# A minibinder on the helix, loop and strand of UPF0102 protein F4X27_02895

The surface this binder covered on UPF0102 protein F4X27_02895, from Chloroflexota, had two parts. One was a helical face that mixed charged and polar side chains with hydrophobic ones. The other was a loop running into a strand near the C-terminus, with backbone groups open to hydrogen bonding. The binder was a 70-residue minibinder. All structures and effects on binding described here came from computational prediction, and none was measured in a laboratory.

Target sequence: MRRAYGSVTSRVRLGQWGERQARLYLEAEGYGIVAANFRCRAGEMDIVAIECDELVFVEVKTRRGDAYGQAEESISSVRAGRLVTVAEEFLQSRSAFPYDSETPWRIDLVCVNLDSSGRLLNINHIRHAVEF

Starting binder: MTKEEFDEYMEELVRRVRAGQKGLARAYADQIVELAGEDVAEWLADYVRKNGSEAVRKAERLVKKAARLR

Backbone model:
């Protein structure tokens, strides 16, 4: 009766679980959640939050297993460019109301790390993960 | 999840509460409820009865909140 996880299905379930943990983490740290899973032609944004009066666009990475380097807790320059474009699209959309392009904003990375058995090890919140 | 594993997870949650790591503690509490399922109320009451401290009481409140919100 062992269920063989297809790699796509397992990654989708793990990503959705990690996104939930990131949201709970941010809420408990005092962030307000503005939107989740925003999509546009340029891509997608996992979480849009507000901290004080600053919009925070959050990329979530969920990792399972014991071998992670520090390079996995960063955003590549190509990905960073796409995330900036998605954030700008959000700010032009009706989803941003009452916020707009004059609202201060940043892009953060939240890494949700699990051991090989699925036990939560830590959550690493990297503020200003994209410089622009 | 076994009762022994539940106690181990609770110990980690309490450590995070003592360290003031509110976001991580919230995430741990959610995972505890997910894994313990229907046993959470009984096992939590037993843990709290055996372990008295302010941090344990804070951890208890987090787990109860997580259980109500699921």
């Amino acid at each position: 009766m062992r269920r063989a996880y297809g790699s796509v299905t397992s990654r989708v379930r793990l990503g959705q679980w990690g996104e939930r943990q990131a949201r709970l983490y941010l809420e408990a740290e005092g962030y307000g959640i503005v939107a989740a899973n925003f999509r546009c032609r340029a891509g997608e944004m996992d979480i849009v939050a507000i901290e004080c009066d600053e919009l925070v666009f959050v990329e979530v990475k969920t990792r399972r297993g014991d071998a992670y380097g520090q390079a996995e807790e960063s955003i590549s320059s190509v990905r960073a460019g796409r995330l900036v474009t998605v954030a700008e699209e959000f700010l032009q959309s009706r989803s941003a109301f009452p916020y707009d392009s004059e609202t201060p904003w940043r892009i953060d990375l939240v890494c949700v790390n699990l051991d090989s058995s699925g036990r939560l090890l830590n959550i690493n919140h990297i503020r200003h993960a994209v410089e622009f | 999840m076994t009762k022994e594993e539940f106690d181990e997870y609770m110990e980690e949650l309490v450590r995070r509460v003592r360290a003031g790591q509110k976001g991580l503690a919230r995430a741990y509490a959610d995972q505890i409820v997910e894994l313990a399922g229907e046993d959470v109320a009984e096992w939590l009451a037993d843990y709290v009865r055996k372990n008295g401290s302010e941090a344990v009481r804070k951890a208890e409140r987090l787990v109860k909140k997580a259980a109500r919100l699921r």

At the start, the binder's helix 2 made most of the contacts. Its G23, R26, D30 and E34 faced the target's helix, its L24 and Y28 lay against the loop and strand, and its Q31 reached both parts. The binder's helix 1 added Y9, which rested on target R119, and R16, which hydrogen bonded to the backbone of target L121.

## Around the target's loop

The first design carried Y9W in helix 1, and the swap was a large predicted loss for binding. Tyrosine had packed against target R119, whereas with tryptophan the binder could not be placed on the target with any confidence. The larger indole may have been hard to accommodate beside the loop. The starting sequence remained the working design.

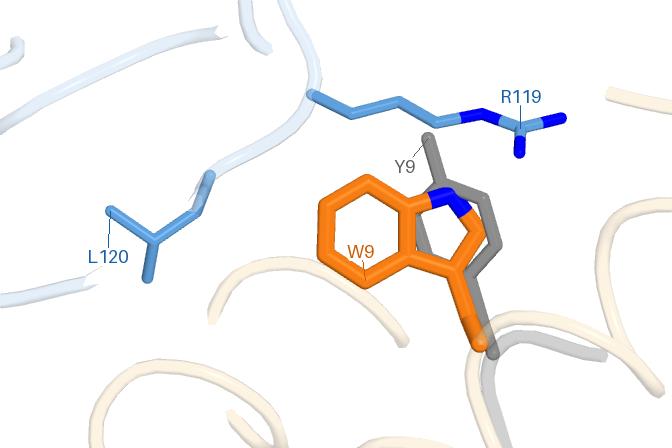
Binder Y9W beside target R119 and L120, with the old side chain in gray, the new one in orange and the target's residues in blue. Only one of the repeated predictions is pictured each time, with dashes for its possible hydrogen bonds; a bond that most other predictions lack is treated as absent in the text.

If E12R was made instead, binding was likely to be far poorer. Binder E12 had only grazed target R119, yet the arginine variant had no reliable docking. Charges act over a distance, so replacing an acid with a base probably turned a mild attraction into repulsion. The swap was dropped.

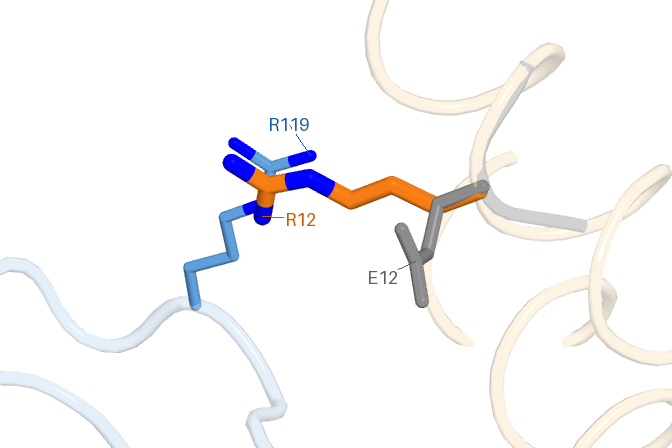
Binder E12R near target R119, with the variant overlaid on the earlier design's pose.

Given E8D and Y28N together, predicted binding rose. Binder E8 had hardly reached target R119, while D8 formed a backbone hydrogen bond with it. In helix 2, the small, polar N28 gave up most of the tyrosine's packing on target L120, and binder L24 also slipped off that leucine. The new hydrogen bond may have outweighed the lost packing, or shedding the aromatic ring may itself have helped. Neither swap could be credited alone, and both went into the working design.

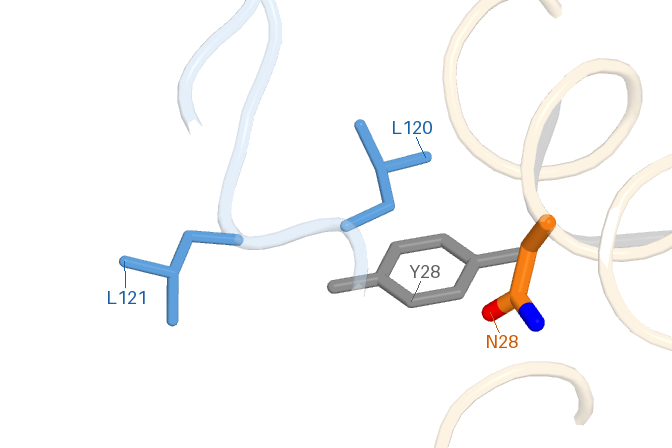
Binder Y28N with target L120 and L121.

## The flanks at target A28 and R119

R26M, made on that background, was a large gain for modelled binding. Arginine had lain across target L24 and A28, and methionine covered the same pair, while binder D30 picked up packing against target Q21. Leucine and alanine offer a charged group nothing to pair with, so a flexible, nonpolar side chain plausibly suited this patch better. M26 was carried forward.

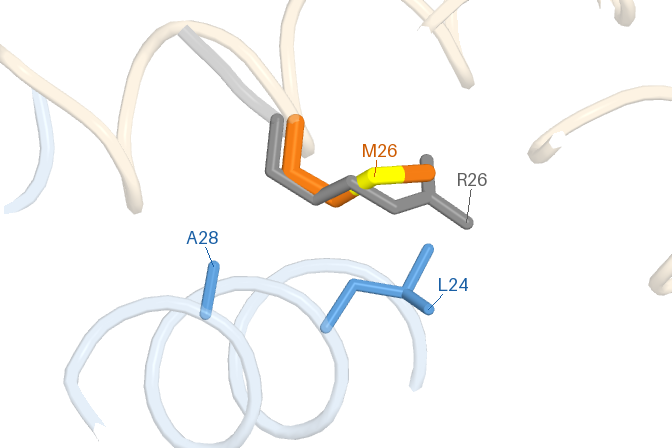
Binder R26M against target L24 and A28.

With E12R tried on this new working design, binding was again expected to be far poorer. This time there was a pose to inspect. Where glutamate had just brushed target R119, binder R12 pressed against it, bringing the positive charges close together, and the backbone hydrogen bond between binder D8 and target R119 disappeared. That supported repulsion as the explanation in both backgrounds, and E12 stayed.

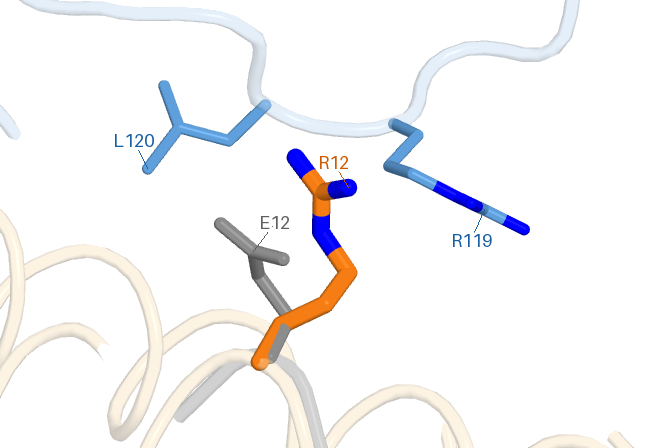
Binder E12R beside target R119 and L120.

Computed binding, given Y9W on the same working design, dropped sharply. Tryptophan rested on target R119 as tyrosine had. Binder D8 gained a salt bridge to that arginine, and binder D30 lost its packing on target Q21. These modest changes did not explain so large a fall, although tryptophan had now fared badly here in two backgrounds. Y9 was kept.

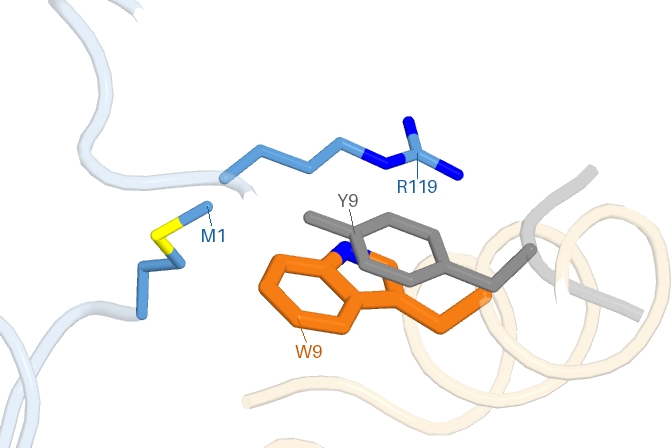
Binder Y9W with target M1 and R119.

## Helix 2 on the target's loop and strand

Binder L24G was a large predicted loss. In the working design this leucine nestled against target L120, N122 and I123, where the loop becomes a strand, and the glycine variant had no dependable placement. Glycine removes the whole side chain and also makes a helix less stable, so lost packing and a looser helix 2 could both have contributed. The leucine was retained.

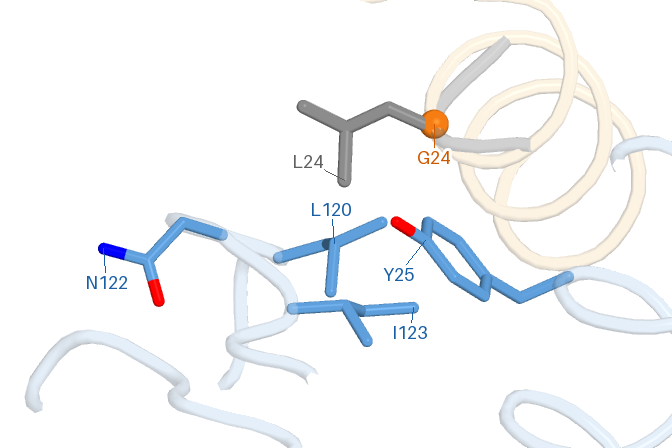
Binder L24G overlaid on the earlier design's pose, with target Y25, L120, N122 and I123.

If Q31A was introduced, binding was likely to be much weaker. Binder Q31 had packed among target W17, R119 and L120 and hydrogen bonded to the backbone of target G118 and L120. With alanine, the arrangement of the complex became uncertain. A methyl group can neither reach that far nor form hydrogen bonds, so the swap presumably removed a link between the target's helix and loop. The working design kept Q31.

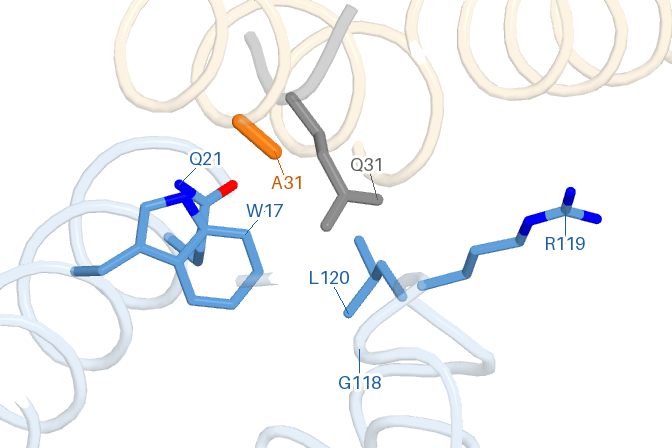
Binder Q31A among target W17, Q21, G118, R119 and L120.

Given N28L, modelled binding rose. Asparagine had made only glancing contact with target L120, and leucine packed against it. Binder D30 lost its packing on target Q21, apparently at little cost. Leucine is a natural hydrophobic partner for another leucine and favors a helix more than asparagine does, and either property could account for the gain. L28 joined D8 and M26 in the working design.

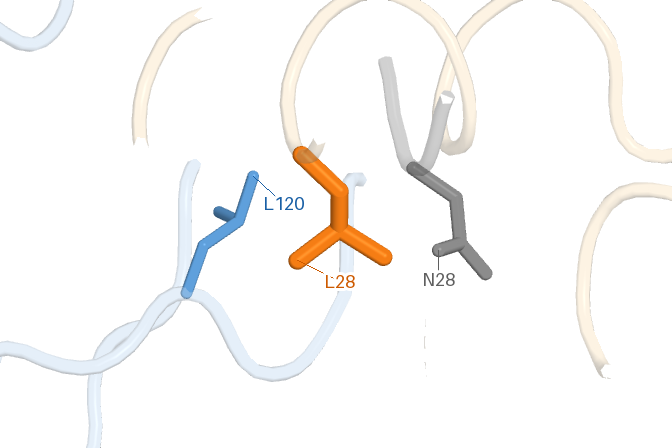
Binder N28L next to target L120.

## Helix 2 along the target's helical face

The pair D30H and Q31E was a heavy loss for computed binding. Binder D30 had formed a salt bridge with target R20, hydrogen bonded to target Q21 and leaned on target L24, while binder Q31 held the loop backbone. The variant gave no trustworthy pose. Histidine lacks aspartate's negative charge, and glutamate cannot donate a hydrogen bond as glutamine's amide does. Either change might have been enough, and neither was adopted.

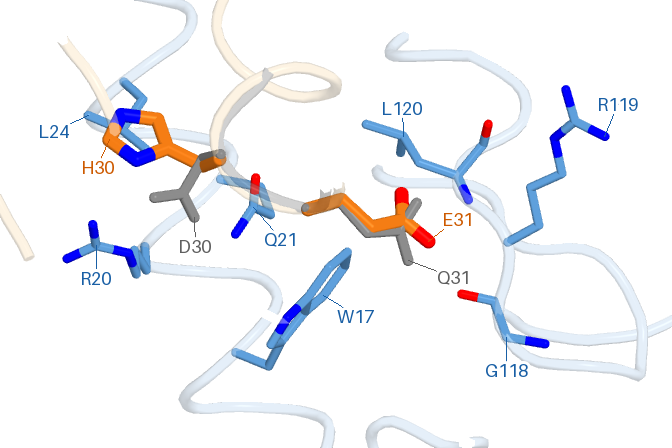
Binder D30H and Q31E superposed on the earlier design's pose, with target W17, R20, Q21, L24, G118, R119 and L120.

If G23L and M26I were made together, binding was expected to be far poorer. The backbone of binder G23 had hydrogen bonded to target E29, and binder M26 by now rested on target A28 alone. After the swaps, the binder's position was unresolved. A leucine may have blocked the close approach that glycine allowed, or the branched isoleucine may have fitted less well than methionine. Their effects could not be separated, and both were discarded.

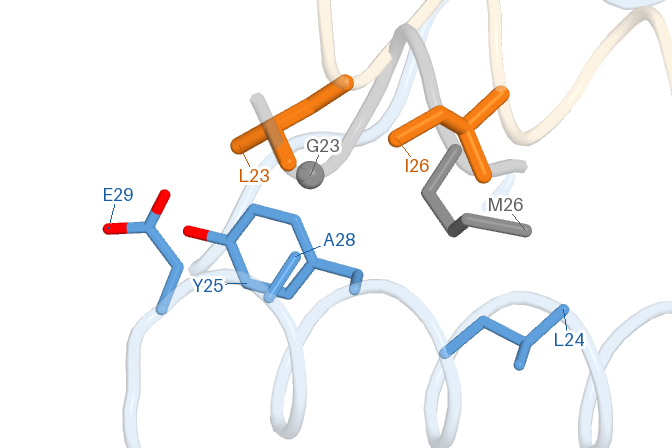
Binder G23L and M26I facing target L24, Y25, A28 and E29.

Predicted binding, given D30Q alone, fell steeply. Glutamine still packed against target L24, but the salt bridge to target R20 and the hydrogen bond to target Q21 were gone. Binder R70 also no longer sat near the like charge of target R20, a relief that evidently did not compensate. The aspartate's value therefore seemed to lie in its charge and polar contacts, and it stayed in the working design.

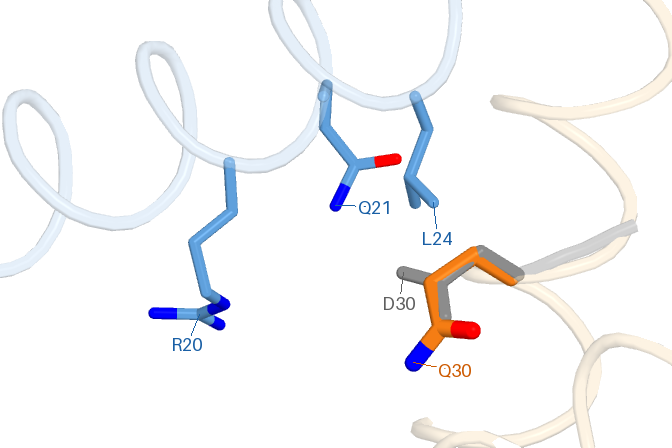
Binder D30Q with target R20, Q21 and L24.

The reversion M26R was a large loss in the model. Methionine had sat on target A28, whereas the restored arginine found no lasting contact with the target, and the binder shifted its pose. This mirrored the earlier swap in the opposite direction and strengthened the inference that the patch suited a nonpolar side chain. M26 remained.

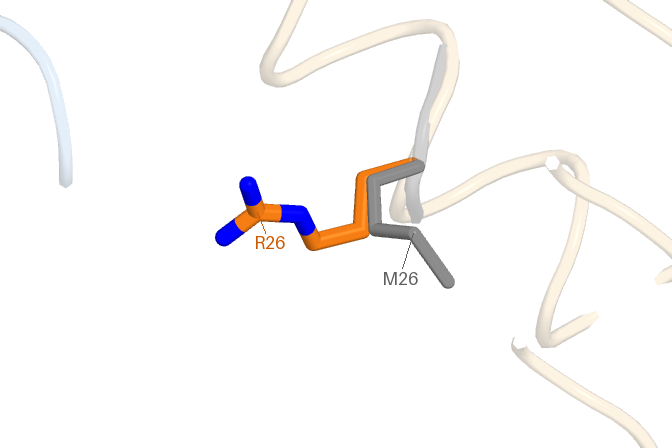
Binder M26R, with the old binder laid onto the new pose and no target residue near enough to be drawn.

## The rim and center of the interface

With Y9F and K22N, binding was likely to be comparable. Phenylalanine packed on target R119 as tyrosine had, and binder position 22 only skimmed target A28 and E29, whether it was lysine or asparagine. Unless opposite effects cancelled, neither the tyrosine hydroxyl nor the lysine charge contributed much. The working design was left as it was.

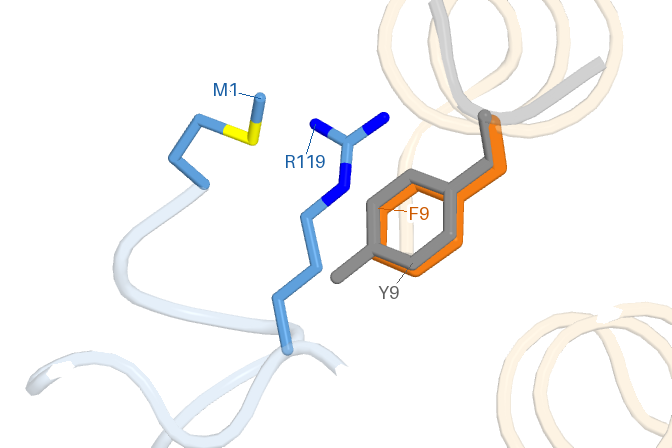
Binder Y9F with target M1 and R119.

Given binder swaps Q21Y and L28W, computed binding dropped a long way. Binder Q21 lay in a loop and had no consistent contact with the target, while binder L28 packed on target L120. The variant could not be docked convincingly. Crowding by tryptophan at a site that fitted leucine was the simpler explanation, but an effect of tyrosine on the binder's loop could not be excluded. Neither swap was kept.

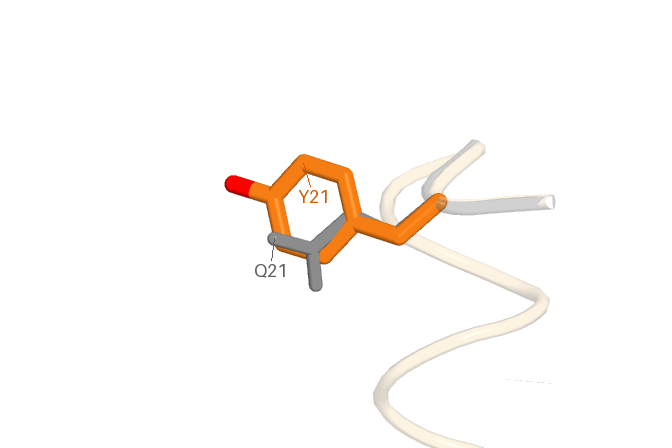
Binder Q21Y overlaid on the earlier design's pose, with no target residue close enough to be drawn.

Q31Y was a large predicted loss for binding. Tyrosine preserved the packing on target W17 and a hydrogen bond to the backbone of target G118, but lost the packing on target R119 and the hydrogen bond to the backbone of target L120. Glutamine's flexible side chain ends in an amide with separate donor and acceptor atoms, and a rigid ring bearing a hydroxyl apparently could not reproduce that geometry. Q31 stayed.

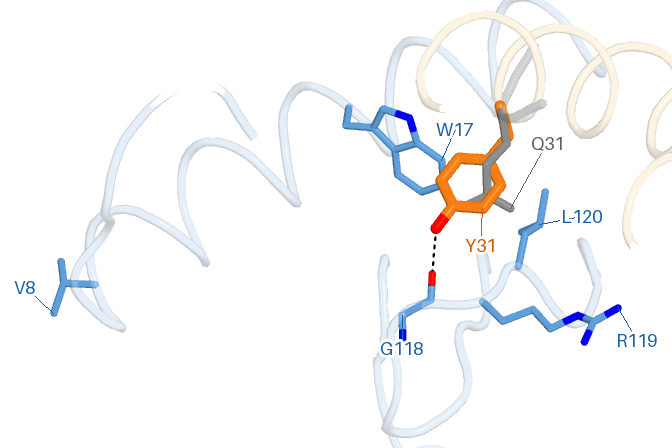
Binder Q31Y among target V8, W17, G118, R119 and L120.

## The interface as a whole

The best design overall differed from the start by E8D, R26M and Y28L, the last reached by way of asparagine. It was predicted to bind far better than the starting binder, and its interface was modelled with confidence.

Final binder: MTKEEFDDYMEELVRRVRAGQKGLAMALADQIVELAGEDVAEWLADYVRKNGSEAVRKAERLVKKAARLR

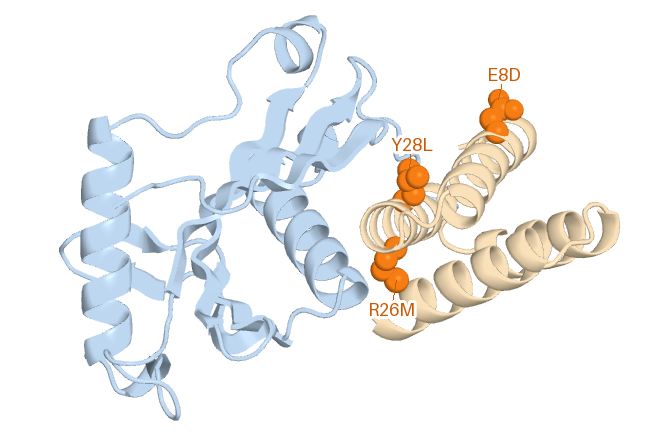
The whole final complex, with the target in pale blue, the binder in pale orange and the side chains that differ from the start as orange spheres.

The predictions favored a binder helix with a specific polar center and hydrophobic contacts beside it. At the center, binder position 30 called for an aspartate to pair with target R20 and Q21, and position 31 for a glutamine to lie against target W17 and hydrogen bond to the loop backbone. Around them, medium-sized nonpolar side chains did best: leucine at binder position 24 against target L120, N122 and I123, methionine at 26 against target A28, and leucine at 28 against target L120. Near target R119, the predictions favored tyrosine at binder position 9, appeared to tolerate phenylalanine, and preferred glutamate to arginine at 12. Binder R16 and E34 kept their hydrogen bonds to target L121 and W17 but were never varied, and the contribution of binder D8 was never isolated.

The binder changes to avoid, on these predictions, were arginine at 12 or 26, tryptophan at 9, glycine at 24, glutamine at 30, and alanine or tyrosine at 31. Tryptophan at 28 and a bulky replacement for G23, whose backbone met target E29, also looked unfavorable, though each was tried only alongside another swap.